The binder covered an exposed β-strand edge on a TOBE domain-containing protein from Devosia nitrariae, along with the adjoining hairpin turn and a pair of phenylalanines on a nearby helix. All the structures and binding effects described here came from computation rather than measurement.

Target sequence: AMTMADKIVVLRDGVVEQVGSPLDLYDTPRTEFVAGFIGSPRMNFLAGERARTFDAARIGVRPEHIDIVADGPWSGTVTHVERLGSDTFVYLDLDQGGRLTVRLEGKTAIAQGEVVALGPTGPVHRFDGEGLAVSKGGGGMIAGSKLSTHRV

Starting minibinder, 69 residues: MDKLVEIIAEVAEEFGKLVKKRTGSDSGALILSIKDGKVRLRFFAENGKPFDFDAEELKKRLEEKLKKQ

Predicted structure:
């Protein structure tokens, strides 16, 4: 029989929150706590109107699942750019509050102080007011493309 | 594989007490790796540094539960 492979046990206040492979926890975190613990940089969490658009109390989007695009639904100001050769990390303050980290492959001309539009290009994780993943009717992963953009 | 997850979950909560005693925190991620029949544990405390620790108690508990299968 197959021996036990790599498994991650996430504990919160001494209680098992989730157990699974790294990929399981990355793809289908049961709670916001698990989602925030797995992945580097940390998953971005947004609340308020941005989350309500996804019918959730909060949403999570990983830095690598966000792109800076002119027709994106979110807008913000670049506060810092970290250029690491093959990857670039862009840090932003969003209009009307909130912060984001975006991981872009390759080089970018984006600079500190620049106002940009951006949005999800991959899974958007939905959480209720208790931080539990919303698994019924939309659990785990929802493509961000259903949002239309207007003026930013 | 589902059985192993259940066994890990059963012993992991007891393990949380040991981690809290050592680190002051019982929140974080326990990474369990098996290589050549040996169990290695590495713990990442919430906002803390990772560390290896002796997994013999946990390994013994896991082996005992697996033998009962």
């Amino acid at each position: 029989a197959m021996t036990m492979a790599d498994k991650i046990v996430v504990l919160r206040d001494g209680v098992v929150e989730q157990v699974g492979s790294p990929l399981d926890l990355y793809d289908t975190p049961r709670t916001e706590f698990v989602a925030g613990f797995i992945g580097s940089p940390r998953m971005n969490f947004l609340a308020g109107e941005r989350a309500r658009t996804f019918d959730a109390a909060r949403i999570g989007v990983r830095p690598e699942h966000i792109d800076i695009v002119a027709d994106g639904p979110w807008s913000g100001t670049v506060t810092h750019v970290e250029r690491l050769g093959s990857d670039t990390f862009v840090y932003l303050d969003l209009d009307q509050g909130g912060r984001l980290t975006v991981r872009l492959e390759g080089k970018t001309a984006i600079a500190q102080g620049e106002v940009v539009a951006l949005g999800p290009t991959g899974p958007v994780h939905r959480f209720d007011g208790e931080g539990l993943a919303v698994s019924k009717g939309g659990g785990g992963m929802i493509a961000g493309s259903k949002l239309s953009t207007h003026r930013v | 594989m589902d059985k192993l997850v259940e066994i890990i979950a059963e012993v992991a909560e007891e393990f949380g007490k040991l981690v809290k005693k050592r680190t002051g925190s019982d929140s974080g991620a326990l990474i369990l790796s098996i290589k050549d029949g040996k169990v290695r544990l590495r713990f990442f405390a919430e906002n803390g540094k990772p560390f290896d620790f002796d997994a013999e108690e946990l390994k013994k508990r896991l082996e005992e539960k697996l033998k009962k299968q």

At the outset, binder Gly28, Leu30 and Leu32 paired backbone to backbone with target Leu11, Val9 and Lys7. The binder's first helix lay against target Lys7 and Val19, and binder Ala29 met target Phe37. Each candidate was built on the running best, initially this design.

## Candidate 1: Phe43Tyr

The Phe43Tyr mutation seemed to do nothing for predicted binding. Either ring, on the binder's second strand, only grazed target Leu11, and the added hydroxyl found no partner across the interface. Phe43 stayed.

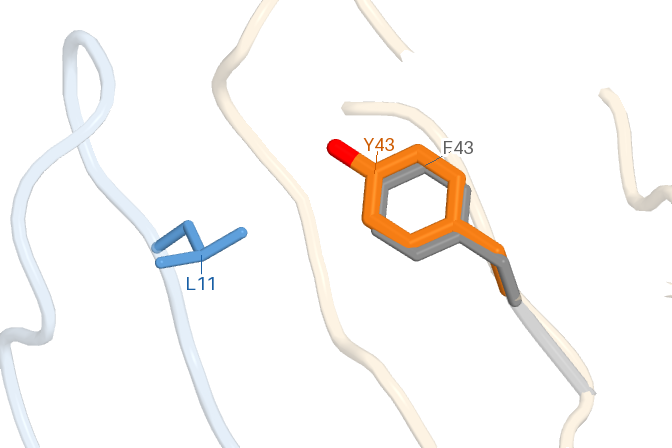
Phe43Tyr beside target Leu11, with the old side chain gray, the new one orange and the target blue, as in all the close-ups. In every panel, a dashed line is a polar contact in that particular model; the discussion ignores those that don't recur across predictions.

## Candidate 2: Asp26Ser

With Asp26Ser in the binder, predicted affinity held. The loop aspartate had sat near the like-charged target Asp13. Serine removed that charge and hydrogen-bonded through its backbone to target Asp13 and Gly14, but lost the packing against them, perhaps an even trade. Asp26 stayed.

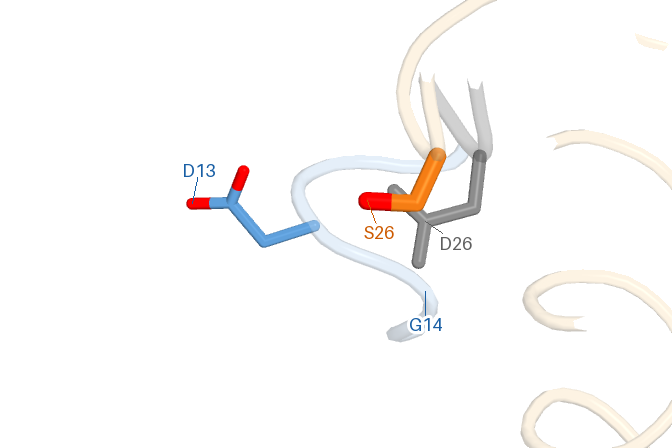
Asp26Ser beside target Asp13 and Gly14.

## Candidate 3: Ile8Leu, Ala12Leu, Leu32Val, Glu46Gln

The binder bearing Ile8Leu, Ala12Leu, Leu32Val and Glu46Gln was predicted to perform like the running best. On its helix, position 8 let go of target Lys7 and Val19 while Leu12 settled against target Leu11. Binder Val32 added packing against target Lys7 and a backbone bond to target Asp6, and binder Gln46 reached target Phe37 as well as Phe33. Gains and losses may have cancelled, and none of the mutations was kept.

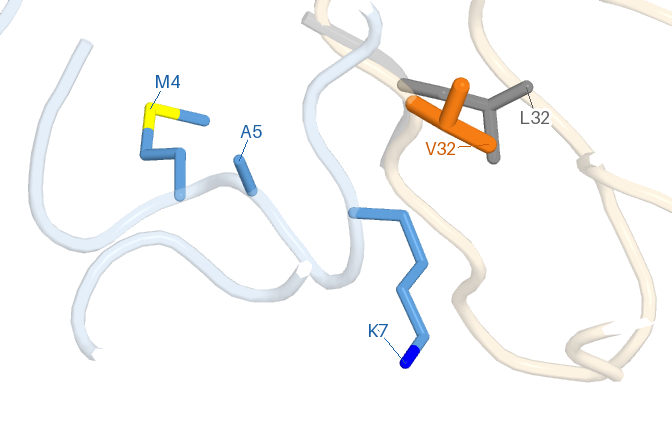
Leu32Val with target Met4, Ala5 and Lys7.

## Candidate 4: Ala29Glu

Ala29Glu was flagged for a possible loss of predicted affinity. The strand alanine had rested against target Phe37. The mutant could not be placed reliably, so its contacts are unknown, though the cost of burying a carboxylate in a hydrophobic patch is a plausible cause. Ala29 stayed.

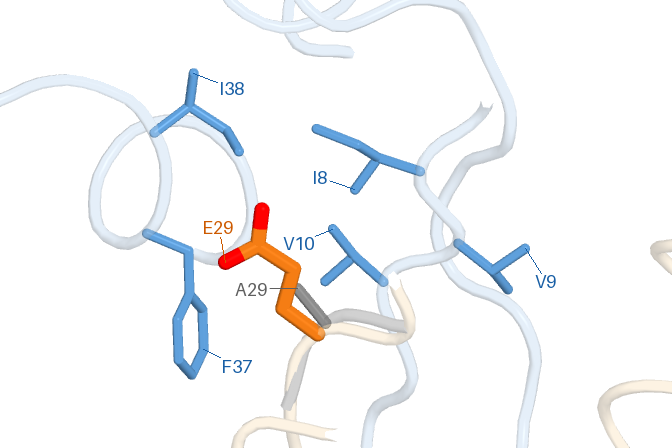
Ala29Glu with target Ile8, Val9, Val10, Phe37 and Ile38.

## Candidate 5: Ala29Val

Ala29Val appeared to make no difference to modelled binding. Valine preserved the contact with target Phe37, and binder Leu30 gained packing against target Val9. The patch seemed to accept extra nonpolar bulk without rewarding it, and alanine remained.

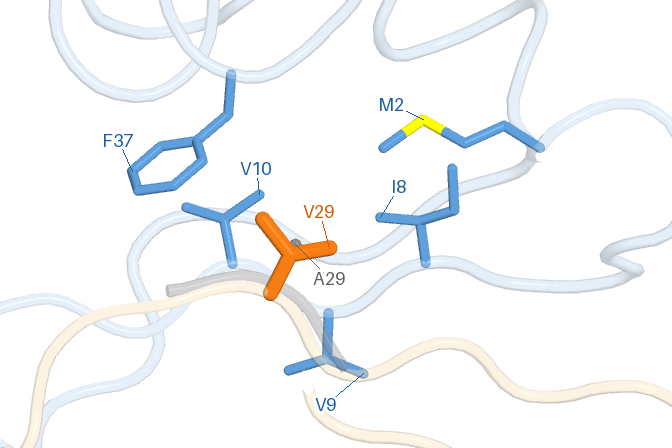
Ala29Val with target Met2, Ile8, Val9, Val10 and Phe37.

## Candidate 6: Val5Met

When Val5Met went into the binder's first helix, computed affinity stayed level. Valine had touched target Val19, and the longer methionine reached target Lys7 too, though it had no charge to offer the lysine. It was not kept.

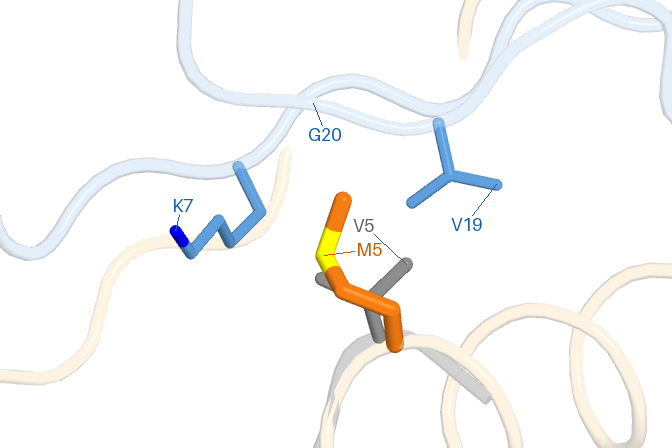
Val5Met near target Lys7, Val19 and Gly20.

## Candidate 7: Ile34Leu

The Ile34Leu binder matched the running best in the predictions. Isoleucine, late in the pairing strand, had only brushed target Thr3, Met4 and Asp6, whereas leucine lay against that aspartate and hydrogen-bonded to it through the backbone. Nearby strand contacts also formed, but binder Ser33 lost its bond to target Asp6. Ile34 stayed.

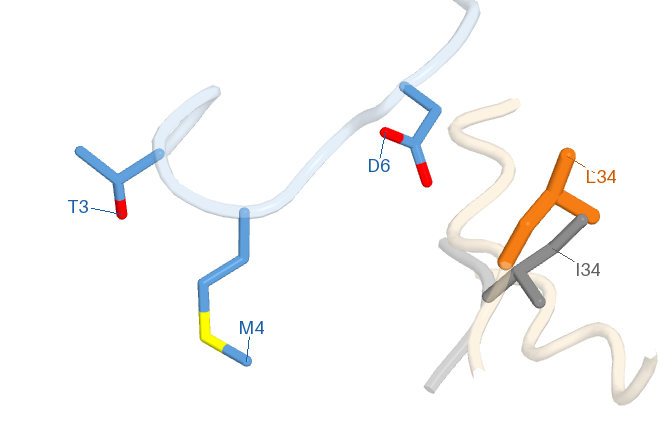
Ile34Leu beside target Thr3, Met4 and Asp6.

## Candidate 8: Leu4Phe

Leu4Phe registered as probably neutral for predicted affinity. The helix leucine had made no lasting target contact. Phenylalanine reached target Lys7, but binder Ile8 lost its hold there, so one nonpolar contact apparently replaced another. The starting design remained the running best.

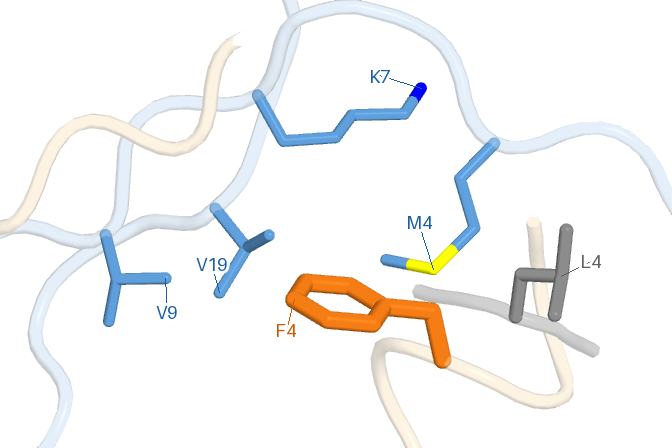
Leu4Phe with target Met4, Lys7, Val9 and Val19.

## Candidate 9: Val5Asp

The Val5Asp mutation seemed to help predicted binding. Aspartate kept valine's contact with target Val19, lay against target Lys7 and formed a salt bridge with it. Since methionine had reached the same residues without benefit, the charge was the likely reason. Elsewhere, binder Ala9, Ile31 and Leu32 gained contacts with target Val16, Ala5 and Asp6 respectively, while binder Ser33 lost its hydrogen bond. This became the running best.

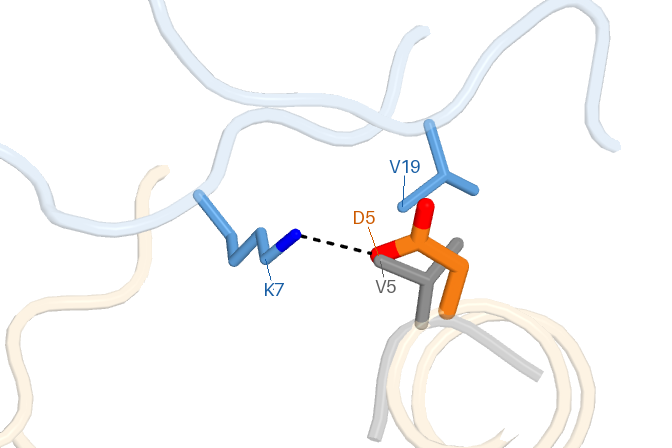
Val5Asp beside target Lys7 and Val19.

## Candidate 10: Ser33Arg

Putting Ser33Arg into the binder left expected affinity where it was. The strand serine had been only skimming target Ala5 and Asp6, whereas arginine leaned on target Met4 and made a salt bridge to target Asp6. Desolvating and ordering the long side chain may have cost what the bridge earned. Ser33 stayed.

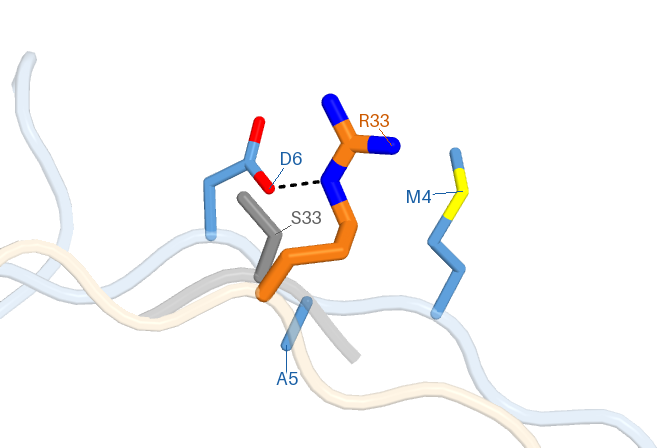
Ser33Arg with target Met4, Ala5 and Asp6.

## Candidate 11: Leu30Ile

The binder carrying Leu30Ile was computed to be on a par with the running best. The backbone bond to target Val9 persisted, and isoleucine added contact with target Leu11. Although β-branched residues generally suit strands, this one brought no clear advantage and was dropped.

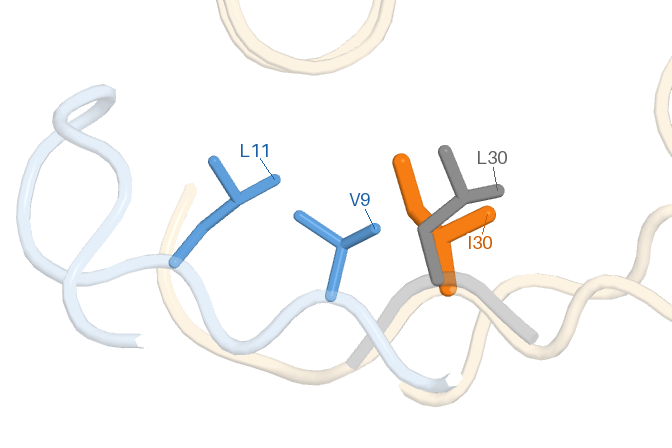
Leu30Ile beside target Val9 and Leu11.

## Candidate 12: Asp2Glu, Asp5Tyr, Ile8Tyr, Leu30Phe

Together, Asp2Glu, Asp5Tyr, Ile8Tyr and Leu30Phe raised a flag for a large predicted loss of affinity. Binder Tyr5 still touched target Val19 but gave up the packing and salt bridge with target Lys7, and binder Glu2 made no stable contact. Binder Tyr8 and Phe30 added packing against target Val19 and Val9 respectively, while binder Glu13 and Ile31 lost contacts. The missing bridge and crowding by the rings could both have contributed, but no mutation could be singled out. The set was discarded.

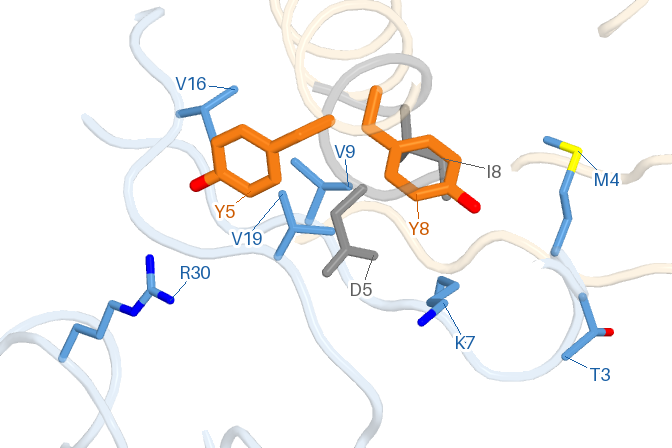
Asp5Tyr and Ile8Tyr with target Thr3, Met4, Lys7, Val9, Val16, Val19 and Arg30.

## Candidate 13: Asp26Asn

Asp26Asn seemed to leave predicted binding unchanged. Asparagine kept the loop against target Asp13 and Gly14 while removing the like charge. Binder Ser27 gained a hydrogen bond to target Asp13, but binder Glu13 and Ile31 lost contacts. Taken with the serine result, this suggested that the repulsion cost little. Asp26 stayed.

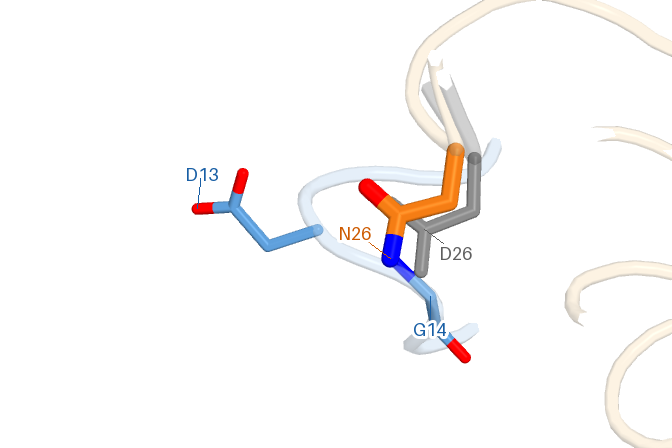
Asp26Asn beside target Asp13 and Gly14.

## Candidate 14: Leu30Val

When Leu30Val went into the binder, predicted affinity rose. The backbone bond to target Val9 was unchanged, and the differences lay in the binder's helix. Its Ile8 and Phe15 now met target Val9 and its Val19 met target Leu11, while its Asp5 left target Val19 and its Ala9 and Glu13 left target Val16. The smaller side chain may have let the helix settle toward the target strand, which would explain why isoleucine, also β-branched but larger, had not helped. Val30 joined Asp5 in the running best.

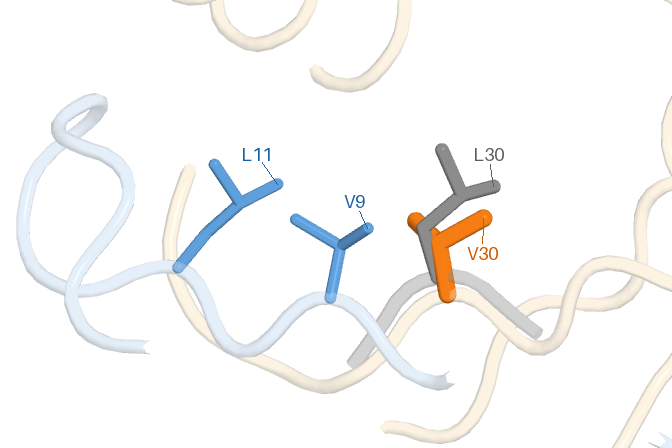
Leu30Val beside target Val9 and Leu11.

## Candidate 15: Leu32Ile

The binder bearing Leu32Ile underperformed the running best in the predictions. Leucine had paired with the backbone of target Asp6 and Lys7 and rested against target Lys7 and Val9. Isoleucine kept only the lysine contacts, so its earlier branch may have fitted less well in this setting. Leu32 stayed.

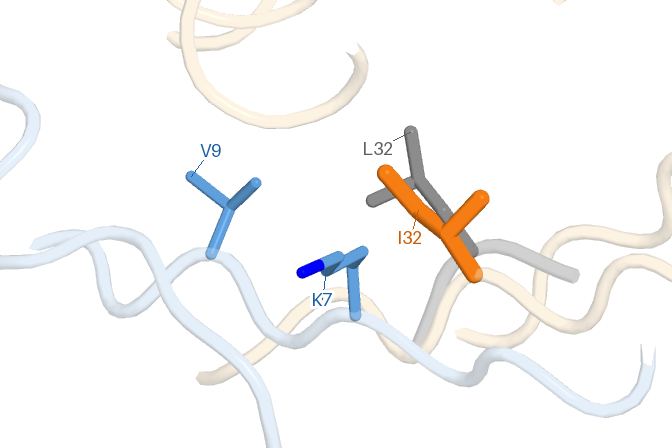
Leu32Ile beside target Lys7 and Val9.

## Candidate 16: Asp2Gly, Leu4Ile, Ile34Leu, Glu46Arg

The combination of Asp2Gly, Leu4Ile, Ile34Leu and Glu46Arg was flagged for a possible drop in computed affinity. Binder Gly2 lost the salt bridge that aspartate had by then formed with target Lys7. Binder Arg46 added contact with target Phe33 but replaced a bridge to target Arg42 with a like charge. Binder Ile4 still touched target Lys7, and the backbone bond from position 34 moved from target Asp6 to Ala5. The lost charge pairs were the likeliest cause, though neither was tested alone. Nothing was kept.

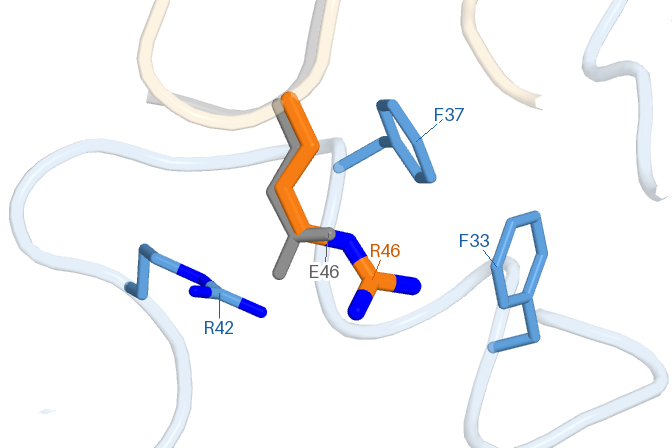
Glu46Arg with target Phe33, Phe37 and Arg42.

## Candidate 17: Val19Ile, Gly28Ala, Ile31His, Leu32Ile

Made together, Val19Ile, Gly28Ala, Ile31His and Leu32Ile appeared to improve modelled binding. Binder His31 lay against target Ile8, where isoleucine had touched target Ala5. Binder Ala28 kept the backbone bond to target Leu11, while binder Ile19 drew away from that residue. The helix regained contacts with target Lys7, Val16 and Val19 and gave up packing against target Val9. Binder Ile32 shed the same contacts as when it had hurt alone, so its companions presumably offset or altered its effect. The contacts did not clearly explain the gain. All four mutations entered the running best.

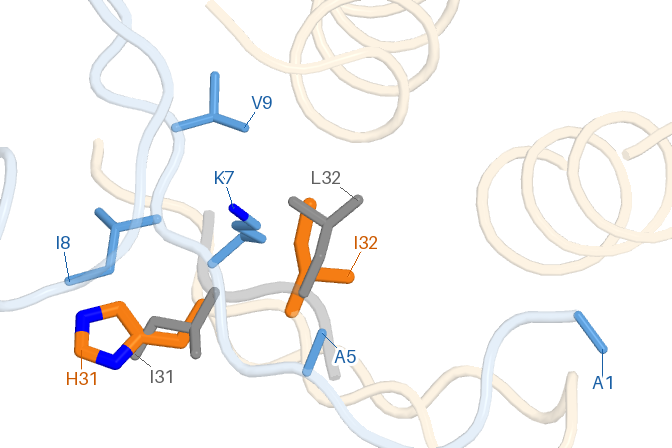
Leu32Ile and Ile31His with target Ala1, Ala5, Lys7, Ile8 and Val9.

## Candidate 18: Ala29Met

With Ala29Met in place, predicted affinity held steady. Methionine kept the contact with target Phe37 and extended to target Ile8, while binder His31 left that isoleucine and hydrogen-bonded to target Asp6. The strand neighbours may simply have competed for the same surface. Ala29 stayed.

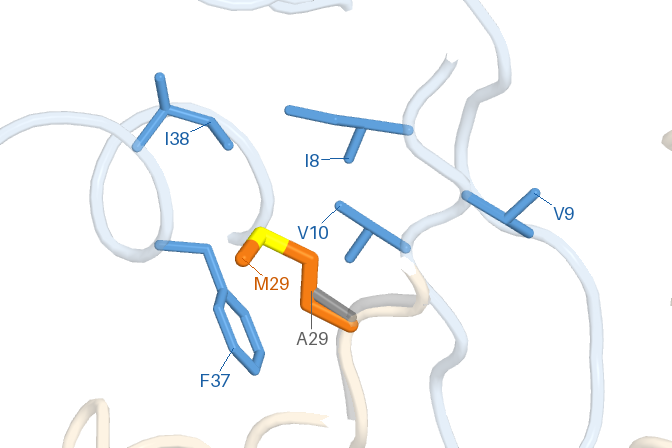
Ala29Met with target Ile8, Val9, Val10, Phe37 and Ile38.

## Candidate 19: Lys20Val

The Lys20Val binder was predicted to do about as well as the running best. The helix lysine had lain across target Asp13 and Gly14, forming a salt bridge with the aspartate. Valine touched target Leu11 and Gly14 instead, and binder Ala9, Ile19 and Asp26 gained packing, which perhaps made up for the bridge. Lys20 stayed.

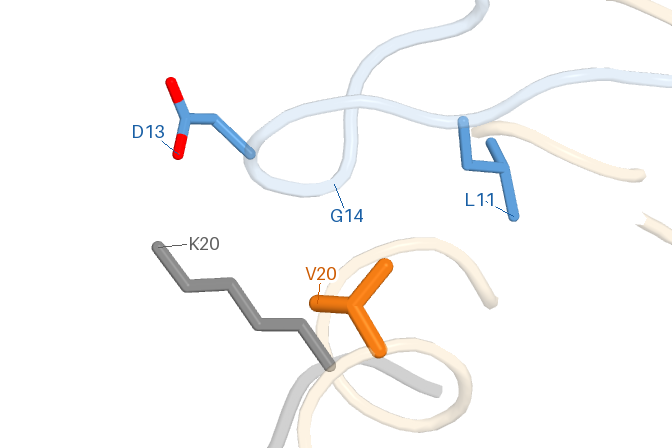
Lys20Val with target Leu11, Asp13 and Gly14.

## The final design

Candidate 17 was the best overall and was predicted to bind far better than the start. It carried Val5Asp, Val19Ile, Gly28Ala, Leu30Val, Ile31His and Leu32Ile, and its interface was modelled with confidence.

Final sequence: MDKLDEIIAEVAEEFGKLIKKRTGSDSAAVHISIKDGKVRLRFFAENGKPFDFDAEELKKRLEEKLKKQ

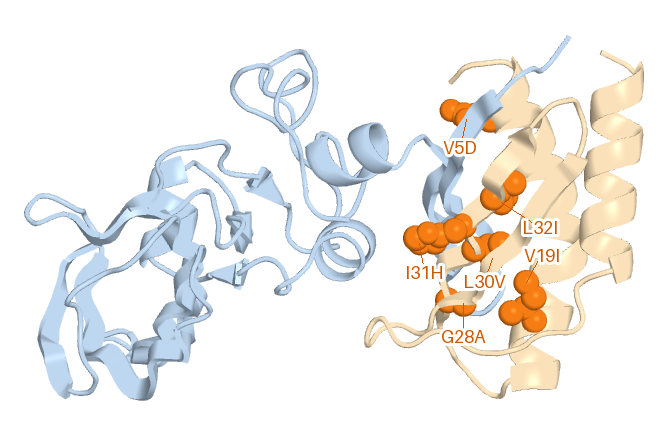
The whole final complex, with the target pale blue, the binder pale orange and the side chains that differ from the start as orange spheres.

The predictions favored a binder that extended the target's sheet, with binder positions 26, 28, 30, 32, 34 and 36 pairing with the backbone of target Asp13, Leu11, Val9, Lys7, Ala5 and Thr3. Along that stretch, position 30 did best with a compact valine, and position 29 accepted nonpolar alanine, valine or methionine against target Phe37. Binder Ile19, Ala28, His31 and Ile32 were supported only as a group.

Around the strand, the predictions favored complementary charge, most clearly an aspartate at binder position 5 facing target Lys7. Acidic residues at binder positions 2 and 46, facing target Lys7 and Arg42, also looked worth keeping, whereas salt bridges from positions 20 and 33 seemed optional. They disfavored glutamate at binder position 29, Leu32Ile on its own, and the combinations that broke the bridges to target Lys7 or Arg42, one of which also put aromatic rings at binder positions 5, 8 and 30. Enlarging a side chain so that it touched more of the target was generally not enough to improve predicted binding.